The target is the ferredoxin subunit of the bifunctional 3-phenylpropionate/cinnamic acid dioxygenase from Actinomycetes.

Target sequence: MTYVKVCPLADVPADGALAVEVGDTPVAIARSGEDLYALNDICSHAEVSLSEGEVYDGTIECWLHGSCFDLRTGKPTNPPATQPVATYKVKVEDGDVYVSLGSDD

Starting antibody Fv, numbered sequentially along each chain: VH: QVQLQESGPGLVKPSETLSLTCTVSGFSIRGSGWHWVRQAPGKGLEWLGVIAGSTYIYYNTPFTSRLTISVDTSKNQFSLKLSSVTAADTAVYYCARLYRFVFPHWGQGTLVTVSS VL: EIVLTQSPDFQSVTPKEKVTITCRASQSVRNRLHWYQQKPDQSPKLLIKHATTLESGIPSRFSGSGSGTDFTLTINSLEAEDAATYYCQQNITIYTTFGQGTKLEIK

Structure prediction before any mutation:
């Protein structure tokens, strides 16, 4: 339940993603329409940054092999990825983005 | 700000190995895609290959038998070796970073001439 | 391999005129088609990303359109400094290709 301020909302590209760090955990902050999502930034198939991929249709596409991950659930929608990426809680307060890695309250 | 700088010999003899290094500053090379692109005099851009996430390597098909791309993360560098060169390999060689499917960052390029 | 064919190869143009350059892909690349400008003895410079999105710092006289296989770069009201070679680039996969280039000269 510990939220950490990670960036201004204005820094997150529309229909795109921004890489941030929460402690030692790389996190992608994805913006799709008016919704905001937080996922682990490391593609589960390859060790590349998901935030450098493309956001569309409620997914983020890994730029290396083209696996998409559902922004709400972290589940891959197509191969070669077969394992989900972690999702995290995210909120906006006073124009800033906060992330919780889902540790206990 | 990300900066890329190519370095290496500007003259290579035929049948020998062309070897170049790209030094990246202002950004860690981990997690991104690092590409080599060349341009023969008066010709267009030719993609050679990529090292992605420090471990995944892909080569343009004509070069698969001659091209080696590698990375040294401790020096924040990636390198190109092209074996068995001929005059057809004379070109300006660029290193470039892939970011969100585009190349916004390029080195200044280095001319390599293959000549006896 | 996805082949990108640009048209024209070369065009001599007058300042203030509208210029249109096309790029056709041998198979669909969705919106993964990008445009670069290269001046003599310089590295390529990104102009348009994802077919239509203007890169930050690029003048608004540049625009891109298209999707799938047919793409267009437009320069409204050409400036003298726009004399350069223009390349389209695709990366629907990690395997990248470039068009053969279109050289614009000012007349």
């Amino acid at each position: 339940m510990t939220y950490v301020k990670v960036c201004p909302l204005a820094d997150v590209p529309a229909d795109g993603a921004l890489a941030v760090e929460v402690g030692d955990t790389p996190v992608a902050i994805a913006r799709s329409g008016e919704d905001l999502y937080a996922l682990n930034d490391i593609c589960s198939h390859a060790e590349v940054s998901l935030s450098e991929g493309e956001v569309y249709d409620g997914t983020i596409e890994c730029w290396l092999h083209g696996s998409c991950f559902d922004l709400r659930t972290g589940k891959p929608t197509n191969p070669p990825a077969t394992q989900p990426v972690a999702t995290y809680k995210v909120k906006v307060e006073d124009g800033d983005v906060y992330v919780s890695l889902g540790s206990d309250d | 700000q990300v900066q890329l700088q190519e370095s290496g010999p500007g003259l290579v003899k035929p049948s020998e190995t062309l070897s170049l290094t790209c030094t990246v500053s202002g950004f860690s090379i981990r997690g991104s895609g690092w590409h080599w692109v060349r341009q023969a005099p008066g010709k267009g851009l030719e993609w050679l290959g990529v090292i992605a996430g420090s471990t995944y390597i892909y080569y343009n098909t004509p070069f698969t038998s001659r091209l080696t791309i590698s990375v040294d993360t401790s020096k924040n560098q990636f390198s190109l070796k092209l074996s068995s060169v001929t005059a057809a390999d004379t070109a300006v060689y660029y290193c470039a970073r892939l970011y969100r499917f585009v190349f916004p960052h390029w080195g200044q390029g280095t001319l390599v001439t293959v000549s006896s | 391999e996805i082949v990108l064919t640009q048209s024209p190869d070369f065009q001599s143009v007058t300042p203030k005129e509208k210029v249109t350059i096309t790029c056709r892909a041998s198979q669909s690349v969705r919106n993964r088609l990008h445009w670069y400008q290269q001046k003599p003895d310089q590295s390529p410079k990104l102009l348009i990303k994802h077919a239509t999105t203007l890169e930050s710092g690029i003048p608004s006289r540049f625009s891109g359109s298209g999707s799938g296989t047919d793409f267009t770069l437009t320069i409204n009201s050409l400036e003298a400094e726009d004399a350069a070679t223009y390349y389209c680039q695709q990366n629907i996969t990690i395997y990248t290709t470039f068009g053969q280039g279109t050289k614009l000269e000012i007349k």

Nothing here has been measured: all structures and effects on binding are computed predictions.

Round 1. Against the target, VH Y99H in CDR-H3 is predicted to make a worse binder. VH Tyr99 rests against target Glu52, and with histidine there the complex cannot be modelled reliably. The smaller, more polar ring may cover the glutamate less well. The starting design remains the parent sequence.

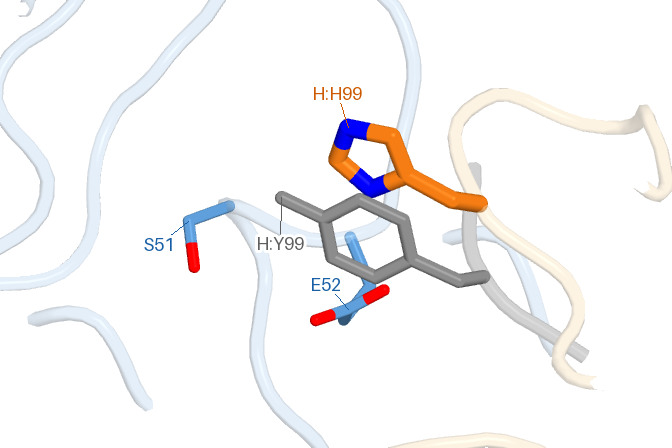
VH Y99H, with the old side chain in gray, the new one in orange, and target Ser51 and Glu52 in blue. Here and below, any dashes link polar atoms that lie close in one sampled model; only those that persist from model to model count as bonds in the text.

Round 2. Assuming the binder acquires VH G53N and Y58L in CDR-H2, the complex is expected to be about as stable as before. VH Gly53 only grazes target Glu47 and Val48, whereas asparagine lies against Glu47 and hydrogen-bonds to its backbone. Leucine gives up VH Tyr58's contact with target Leu64 and its hydrogen bond to target His65, which VH Tyr56 takes over. Gains and losses may cancel, and neither change is kept.

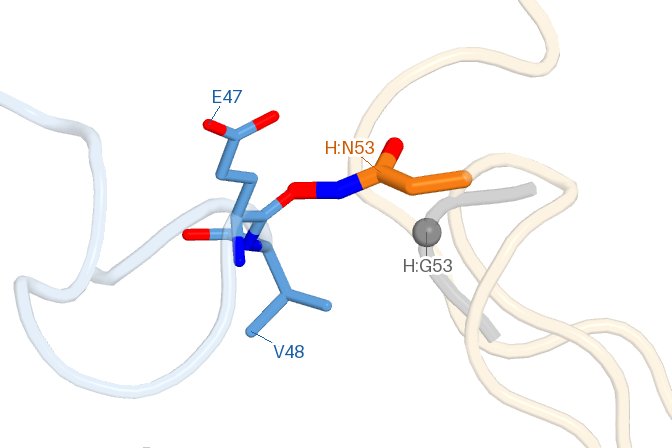
VH G53N beside target Glu47 and Val48.

Round 3. Predicted effect on affinity of VH G31Y in CDR-H1 with VH L98E in CDR-H3: strongly detrimental. In the parent sequence, VH Gly31 hydrogen-bonds backbone to backbone with target Ser49, and VH Leu98 lies against target Trp63. The variant has no dependable placement. Burying a carboxylate beside tryptophan could be costly, but this round cannot separate the changes, and both are dropped.

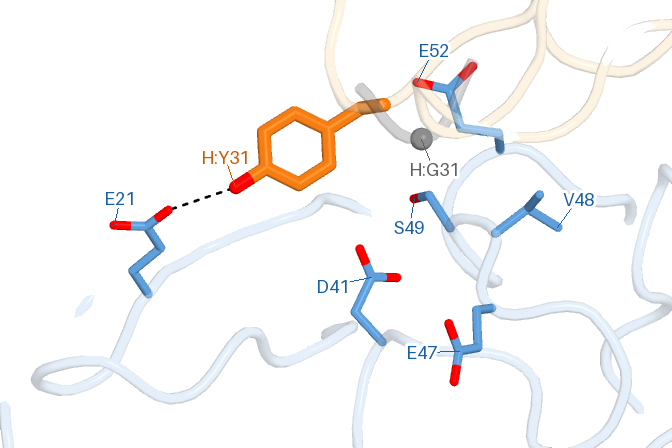
VH G31Y with target residues including Glu47, Val48, Ser49 and Glu52.

Round 4. Per the model, VL R30K in CDR-L1 probably does not alter affinity for the target. VL Arg30 only brushes target Glu61, and lysine finds no lasting partner. Exchanging positive side chains seems to matter little when neither is well engaged, so the parent sequence stands.

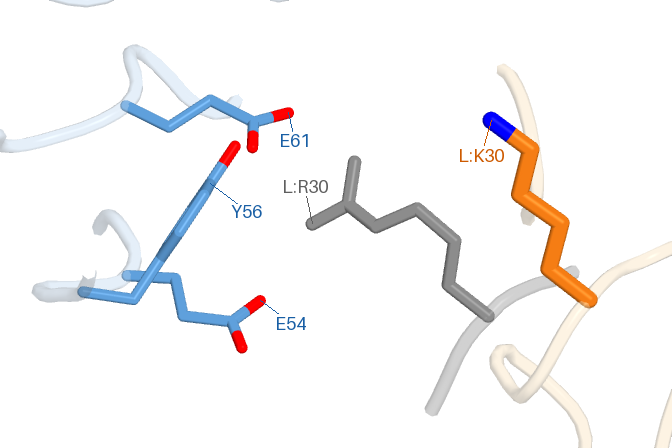
VL R30K near target Glu54, Tyr56 and Glu61.

Round 5. Introduce VH A52V in CDR-H2 and VL I94F in CDR-L3, and what you get is a decline in predicted binding. Both original side chains sit against target Trp63 and Leu64, and enlarging them leaves the binding mode uncertain. Crowding of this hydrophobic patch is plausible, though either change could be responsible. Neither is kept.

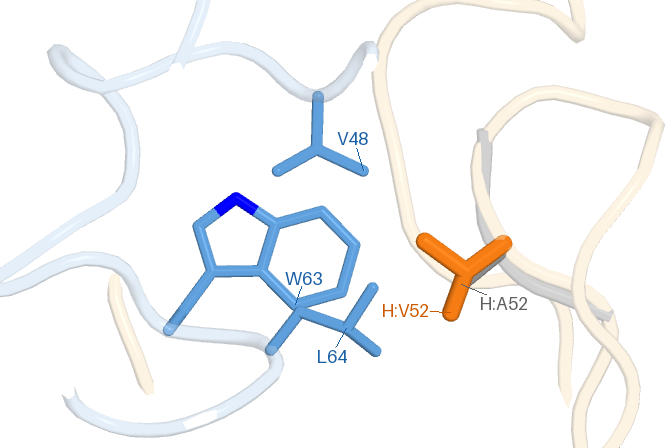
VH A52V laid onto the earlier design's pose, with target Val48, Trp63 and Leu64.

Round 6. Against the target, VH Y56L in CDR-H2 makes for an essentially unchanged binder in the prediction. VH Tyr56 covers target Ala46, Leu64 and His65, while leucine only skims Ala46 and Leu64. The ring appears dispensable despite its contacts. The parent sequence stays as it is.

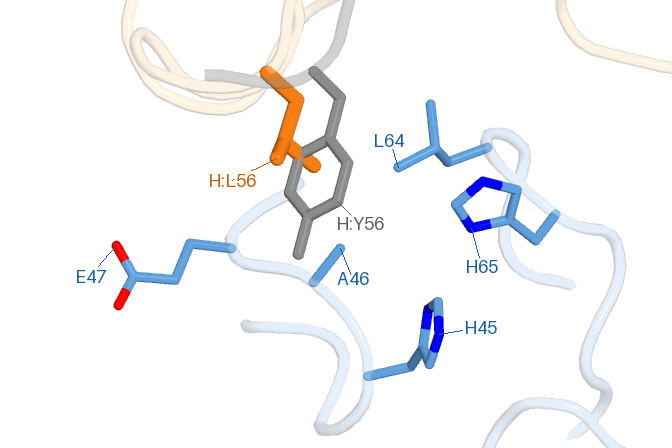
VH Y56L with target residues including Ala46, Leu64 and His65.

Round 7. Assuming the binder acquires VH G31Y alone, the complex is predicted to be much more stable. The backbone hydrogen bond to target Ser49 survives, and the new ring settles against target Ile42, Val48 and Ser49, probably burying nonpolar surface that glycine leaves open. This also points to VH L98E as the damaging change in round 3. VH Tyr31 joins the parent sequence.

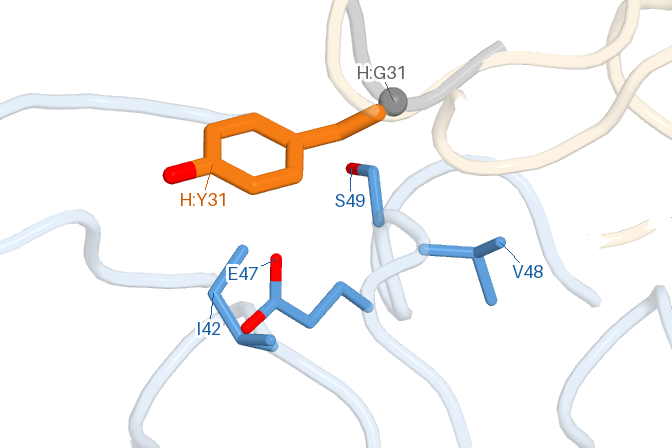
VH G31Y with target Ile42, Glu47, Val48 and Ser49.

Round 8. Expected effect on affinity of VH G33F in CDR-H1: severely detrimental. VH Gly33 lies just within reach of target Trp63, and the phenylalanine variant yields no trustworthy complex. Unlike VH position 31, this site probably has no room for a ring, so glycine stays.

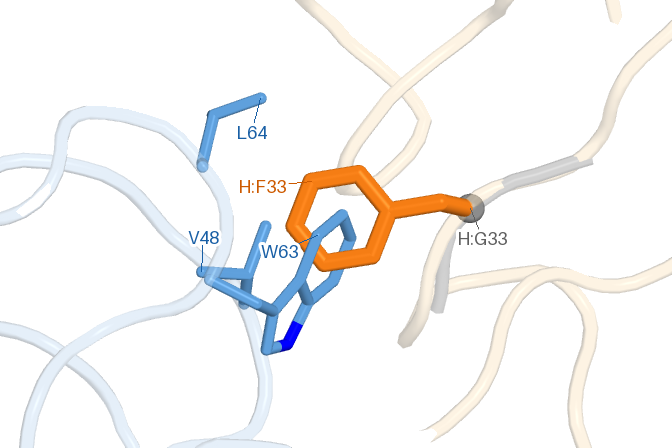
VH G33F superimposed on the earlier design's pose, with target Val48, Trp63 and Leu64.

Round 9. Per the model, VH L98F probably leaves affinity where it is. Phenylalanine leans on target Trp63 just as leucine does. Taken with the glutamate variant, this suggests that the position needs hydrophobic character more than a particular shape. The parent sequence keeps leucine.

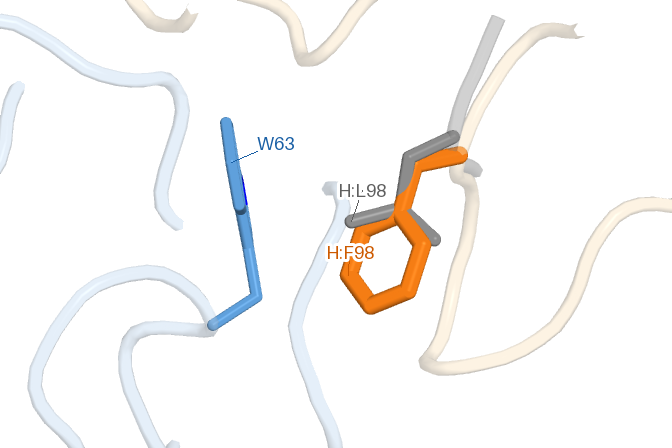
VH L98F next to target Trp63.

Round 10. Introduce VL R30W and you get an improvement in predicted binding. Where arginine hardly reaches target Glu61, tryptophan lies against target Tyr56. The broad indole likely supplies an aromatic contact that neither arginine nor lysine offers. Nearby, the salt bridge to target Glu54 passes from VL Arg32 to VH Arg100. VL Trp30 is carried forward.

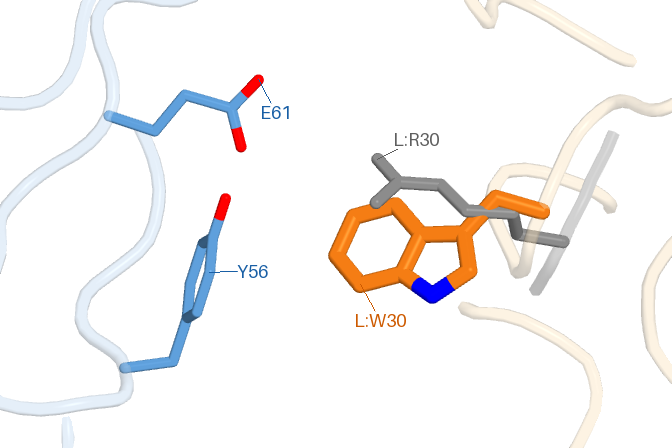
VL R30W with target Tyr56 and Glu61.

Round 11. Against the target, VH G53D is predicted to make a far worse binder. The glycine sits at the edge of target Glu47 and Val48, and the aspartate variant cannot be placed with confidence. Since the similarly sized asparagine is tolerated in round 2, albeit alongside another change, repulsion from target Glu47 is a likelier cause than bulk. Glycine is retained.

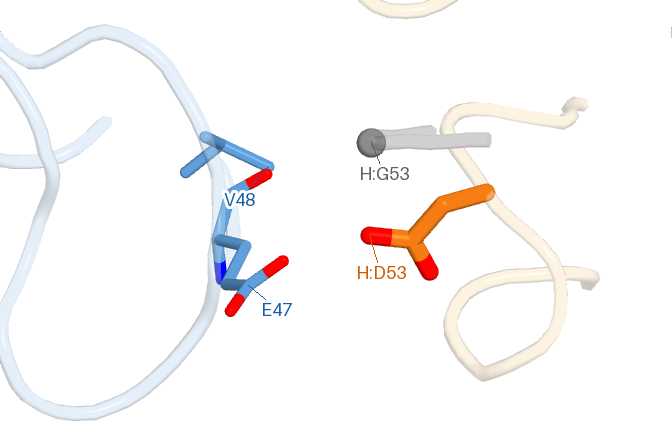
VH G53D laid over the earlier design's pose, with target Glu47 and Val48.

Round 12. Assuming the binder acquires VL H50K in CDR-L2, the complex is expected to be less stable. VL His50 lies against target Glu54 and hydrogen-bonds to it. Lysine forms a salt bridge instead, and VL Arg32 regains its own, but VH Arg100 loses its hold on that glutamate and VL Trp30 leaves target Tyr56. The new charge pair seems to displace more useful contacts, and histidine stays.

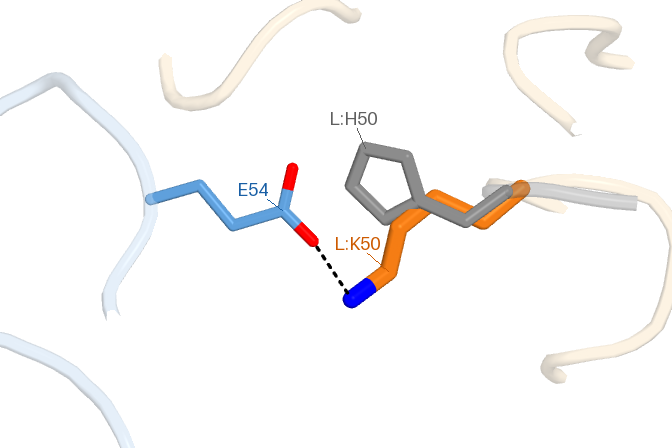
VL H50K beside target Glu54.

Round 13. Predicted effect on affinity of VH Y56Q in CDR-H2 with VH R97K in CDR-H3: beneficial. Glutamine trades tyrosine's packing against target Ala46 and Leu64 for glancing contact with those residues and His65. Lysine preserves arginine's salt bridge with target Glu52. These contacts do not explain the gain, and neither change can be credited alone. Both enter the parent sequence.

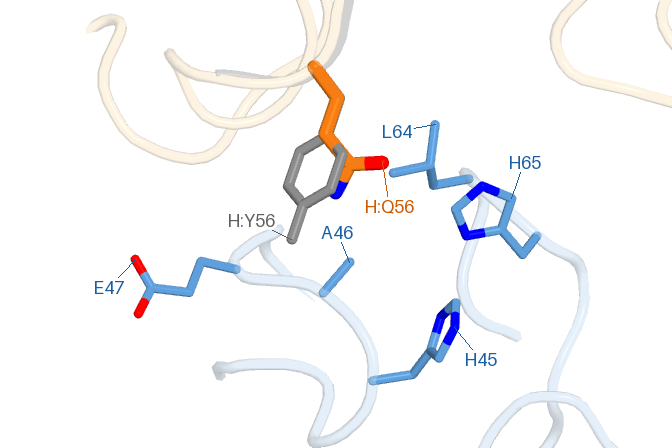
VH Y56Q with target residues including Ala46, Leu64 and His65.

Round 14. Per the model, VH I57V in CDR-H2 together with VH Y99H probably lowers affinity. Neither side chain at VH position 57 engages the target consistently. VH His99 still rests on target Glu52, which VH Phe27 now contacts too, so no lost contact accounts for the decline. Round 1 makes histidine the likelier cause. Both changes are set aside.

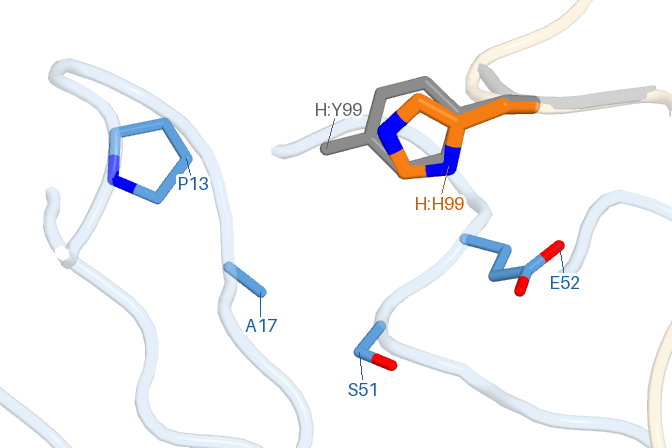
VH Y99H with target Pro13, Ala17, Ser51 and Glu52.

Round 15. Introduce VH A52T in CDR-H2 and VH R100K in CDR-H3, and the result is a steep decline in predicted binding. Threonine keeps alanine's contact with target Leu64 but exchanges target Trp63 for Val48. Lysine loses arginine's salt bridge to target Glu54 and its hydrogen bond to the target Asp15 backbone, and VL His50 also lets go of that glutamate. This round alone cannot apportion the damage, and neither change is kept.

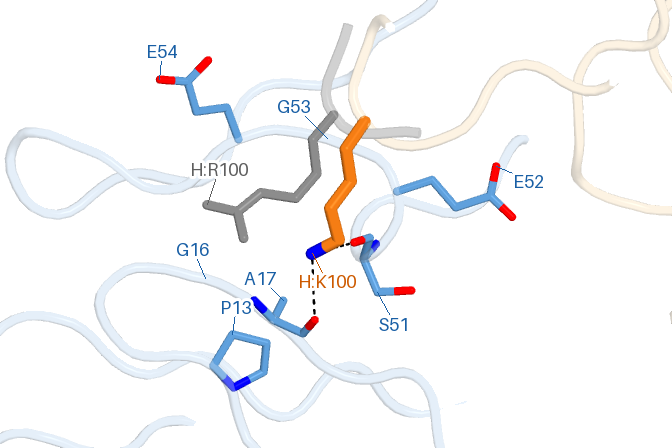
VH R100K with target residues including Ala17, Ser51, Glu52 and Glu54.

Round 16. Against the target, VH S32T in CDR-H1 makes for a much worse binder in the prediction. VH Ser32 hydrogen-bonds to target Glu52, whereas threonine merely touches it, and VH Tyr31 loses the contact it has by now with target Glu47. The extra methyl group may turn the hydroxyl away from its partner in a tight space. Serine stays.

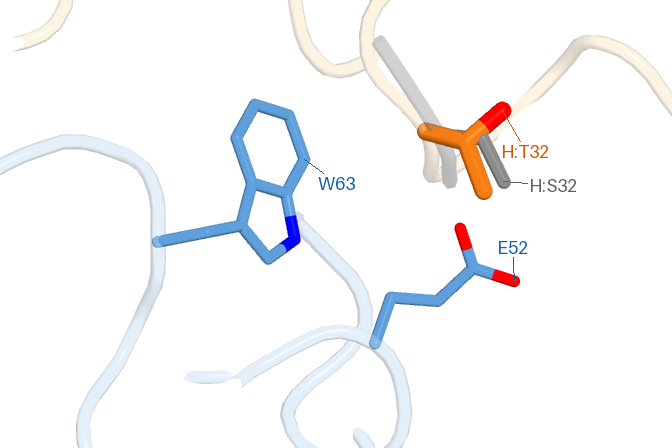
VH S32T beside target Glu52 and Trp63.

Round 17. Assuming the binder acquires VH R100K alone, the complex is predicted to be far less stable. Lysine keeps the backbone hydrogen bond with target Glu52, but bonds to the backbone of target Ala17 and Ser51 instead of reaching Asp15 and Glu54. VL Arg32 picks up target Glu54, while VH Phe101, VL Trp30 and VL His50 all lose interactions. Arginine's flat, branched guanidinium group probably organizes this region in a way that a single amine cannot. The change could account for round 15 by itself, and it is dropped.

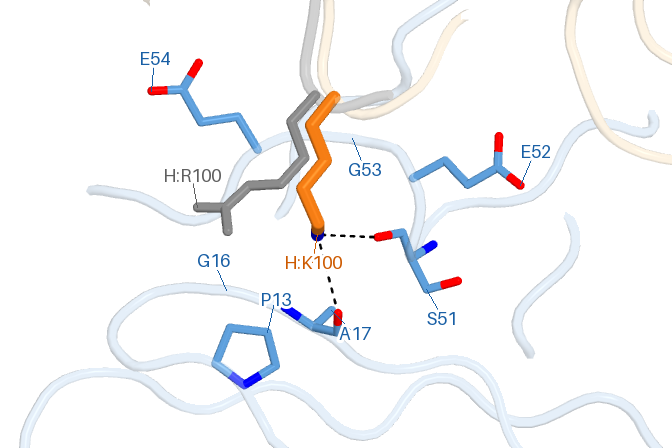
VH R100K with target Pro13, Gly16, Ala17 and Ser51 through Glu54.

The best design overall is that of round 13, which carries VH G31Y, Y56Q and R97K plus VL R30W. Its interface is modelled with confidence, and it is predicted to bind far better than the starting design.

Final sequence: VH: QVQLQESGPGLVKPSETLSLTCTVSGFSIRYSGWHWVRQAPGKGLEWLGVIAGSTQIYYNTPFTSRLTISVDTSKNQFSLKLSSVTAADTAVYYCAKLYRFVFPHWGQGTLVTVSS VL: EIVLTQSPDFQSVTPKEKVTITCRASQSVWNRLHWYQQKPDQSPKLLIKHATTLESGIPSRFSGSGSGTDFTLTINSLEAEDAATYYCQQNITIYTTFGQGTKLEIK

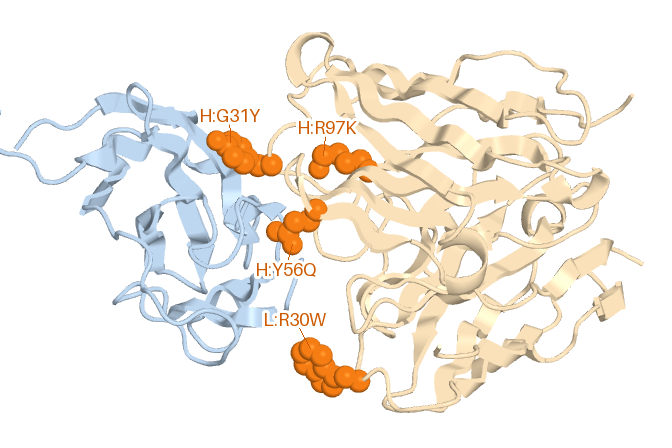
The whole final complex, with the target in pale blue, the binder in pale orange and the side chains that differ from the start as orange spheres.

The predictions favor a binder that meets this target's glutamates with precisely placed polar groups. Target Glu52 takes a hydrogen bond from the small VH Ser32, a salt bridge from a positive residue at VH position 97, and cover from VH Tyr99. Target Glu54 is best served by VH Arg100 and VL His50, while target Glu61 pairs with VL Arg32.

Around target Trp63 and Leu64, the favored surface is hydrophobic: a small VH Ala52, leucine or phenylalanine at VH position 98, VH Phe101 and VL Ile94, with VH Tyr58 also reaching target His65. The clearest predicted gains come from aromatic rings at VH position 31, against target Ile42 and Val48, and at VL position 30, against target Tyr56. VH position 56 needs no ring.

The predictions argue against acidic residues at VH positions 53 and 98, a bulky ring at VH position 33, and enlarging VH Ala52 and VL Ile94 together. They also disfavor histidine at VH position 99, lysine at VL position 50, and even the conservative-looking VH S32T and R100K, where side-chain geometry appears to matter as much as chemical class.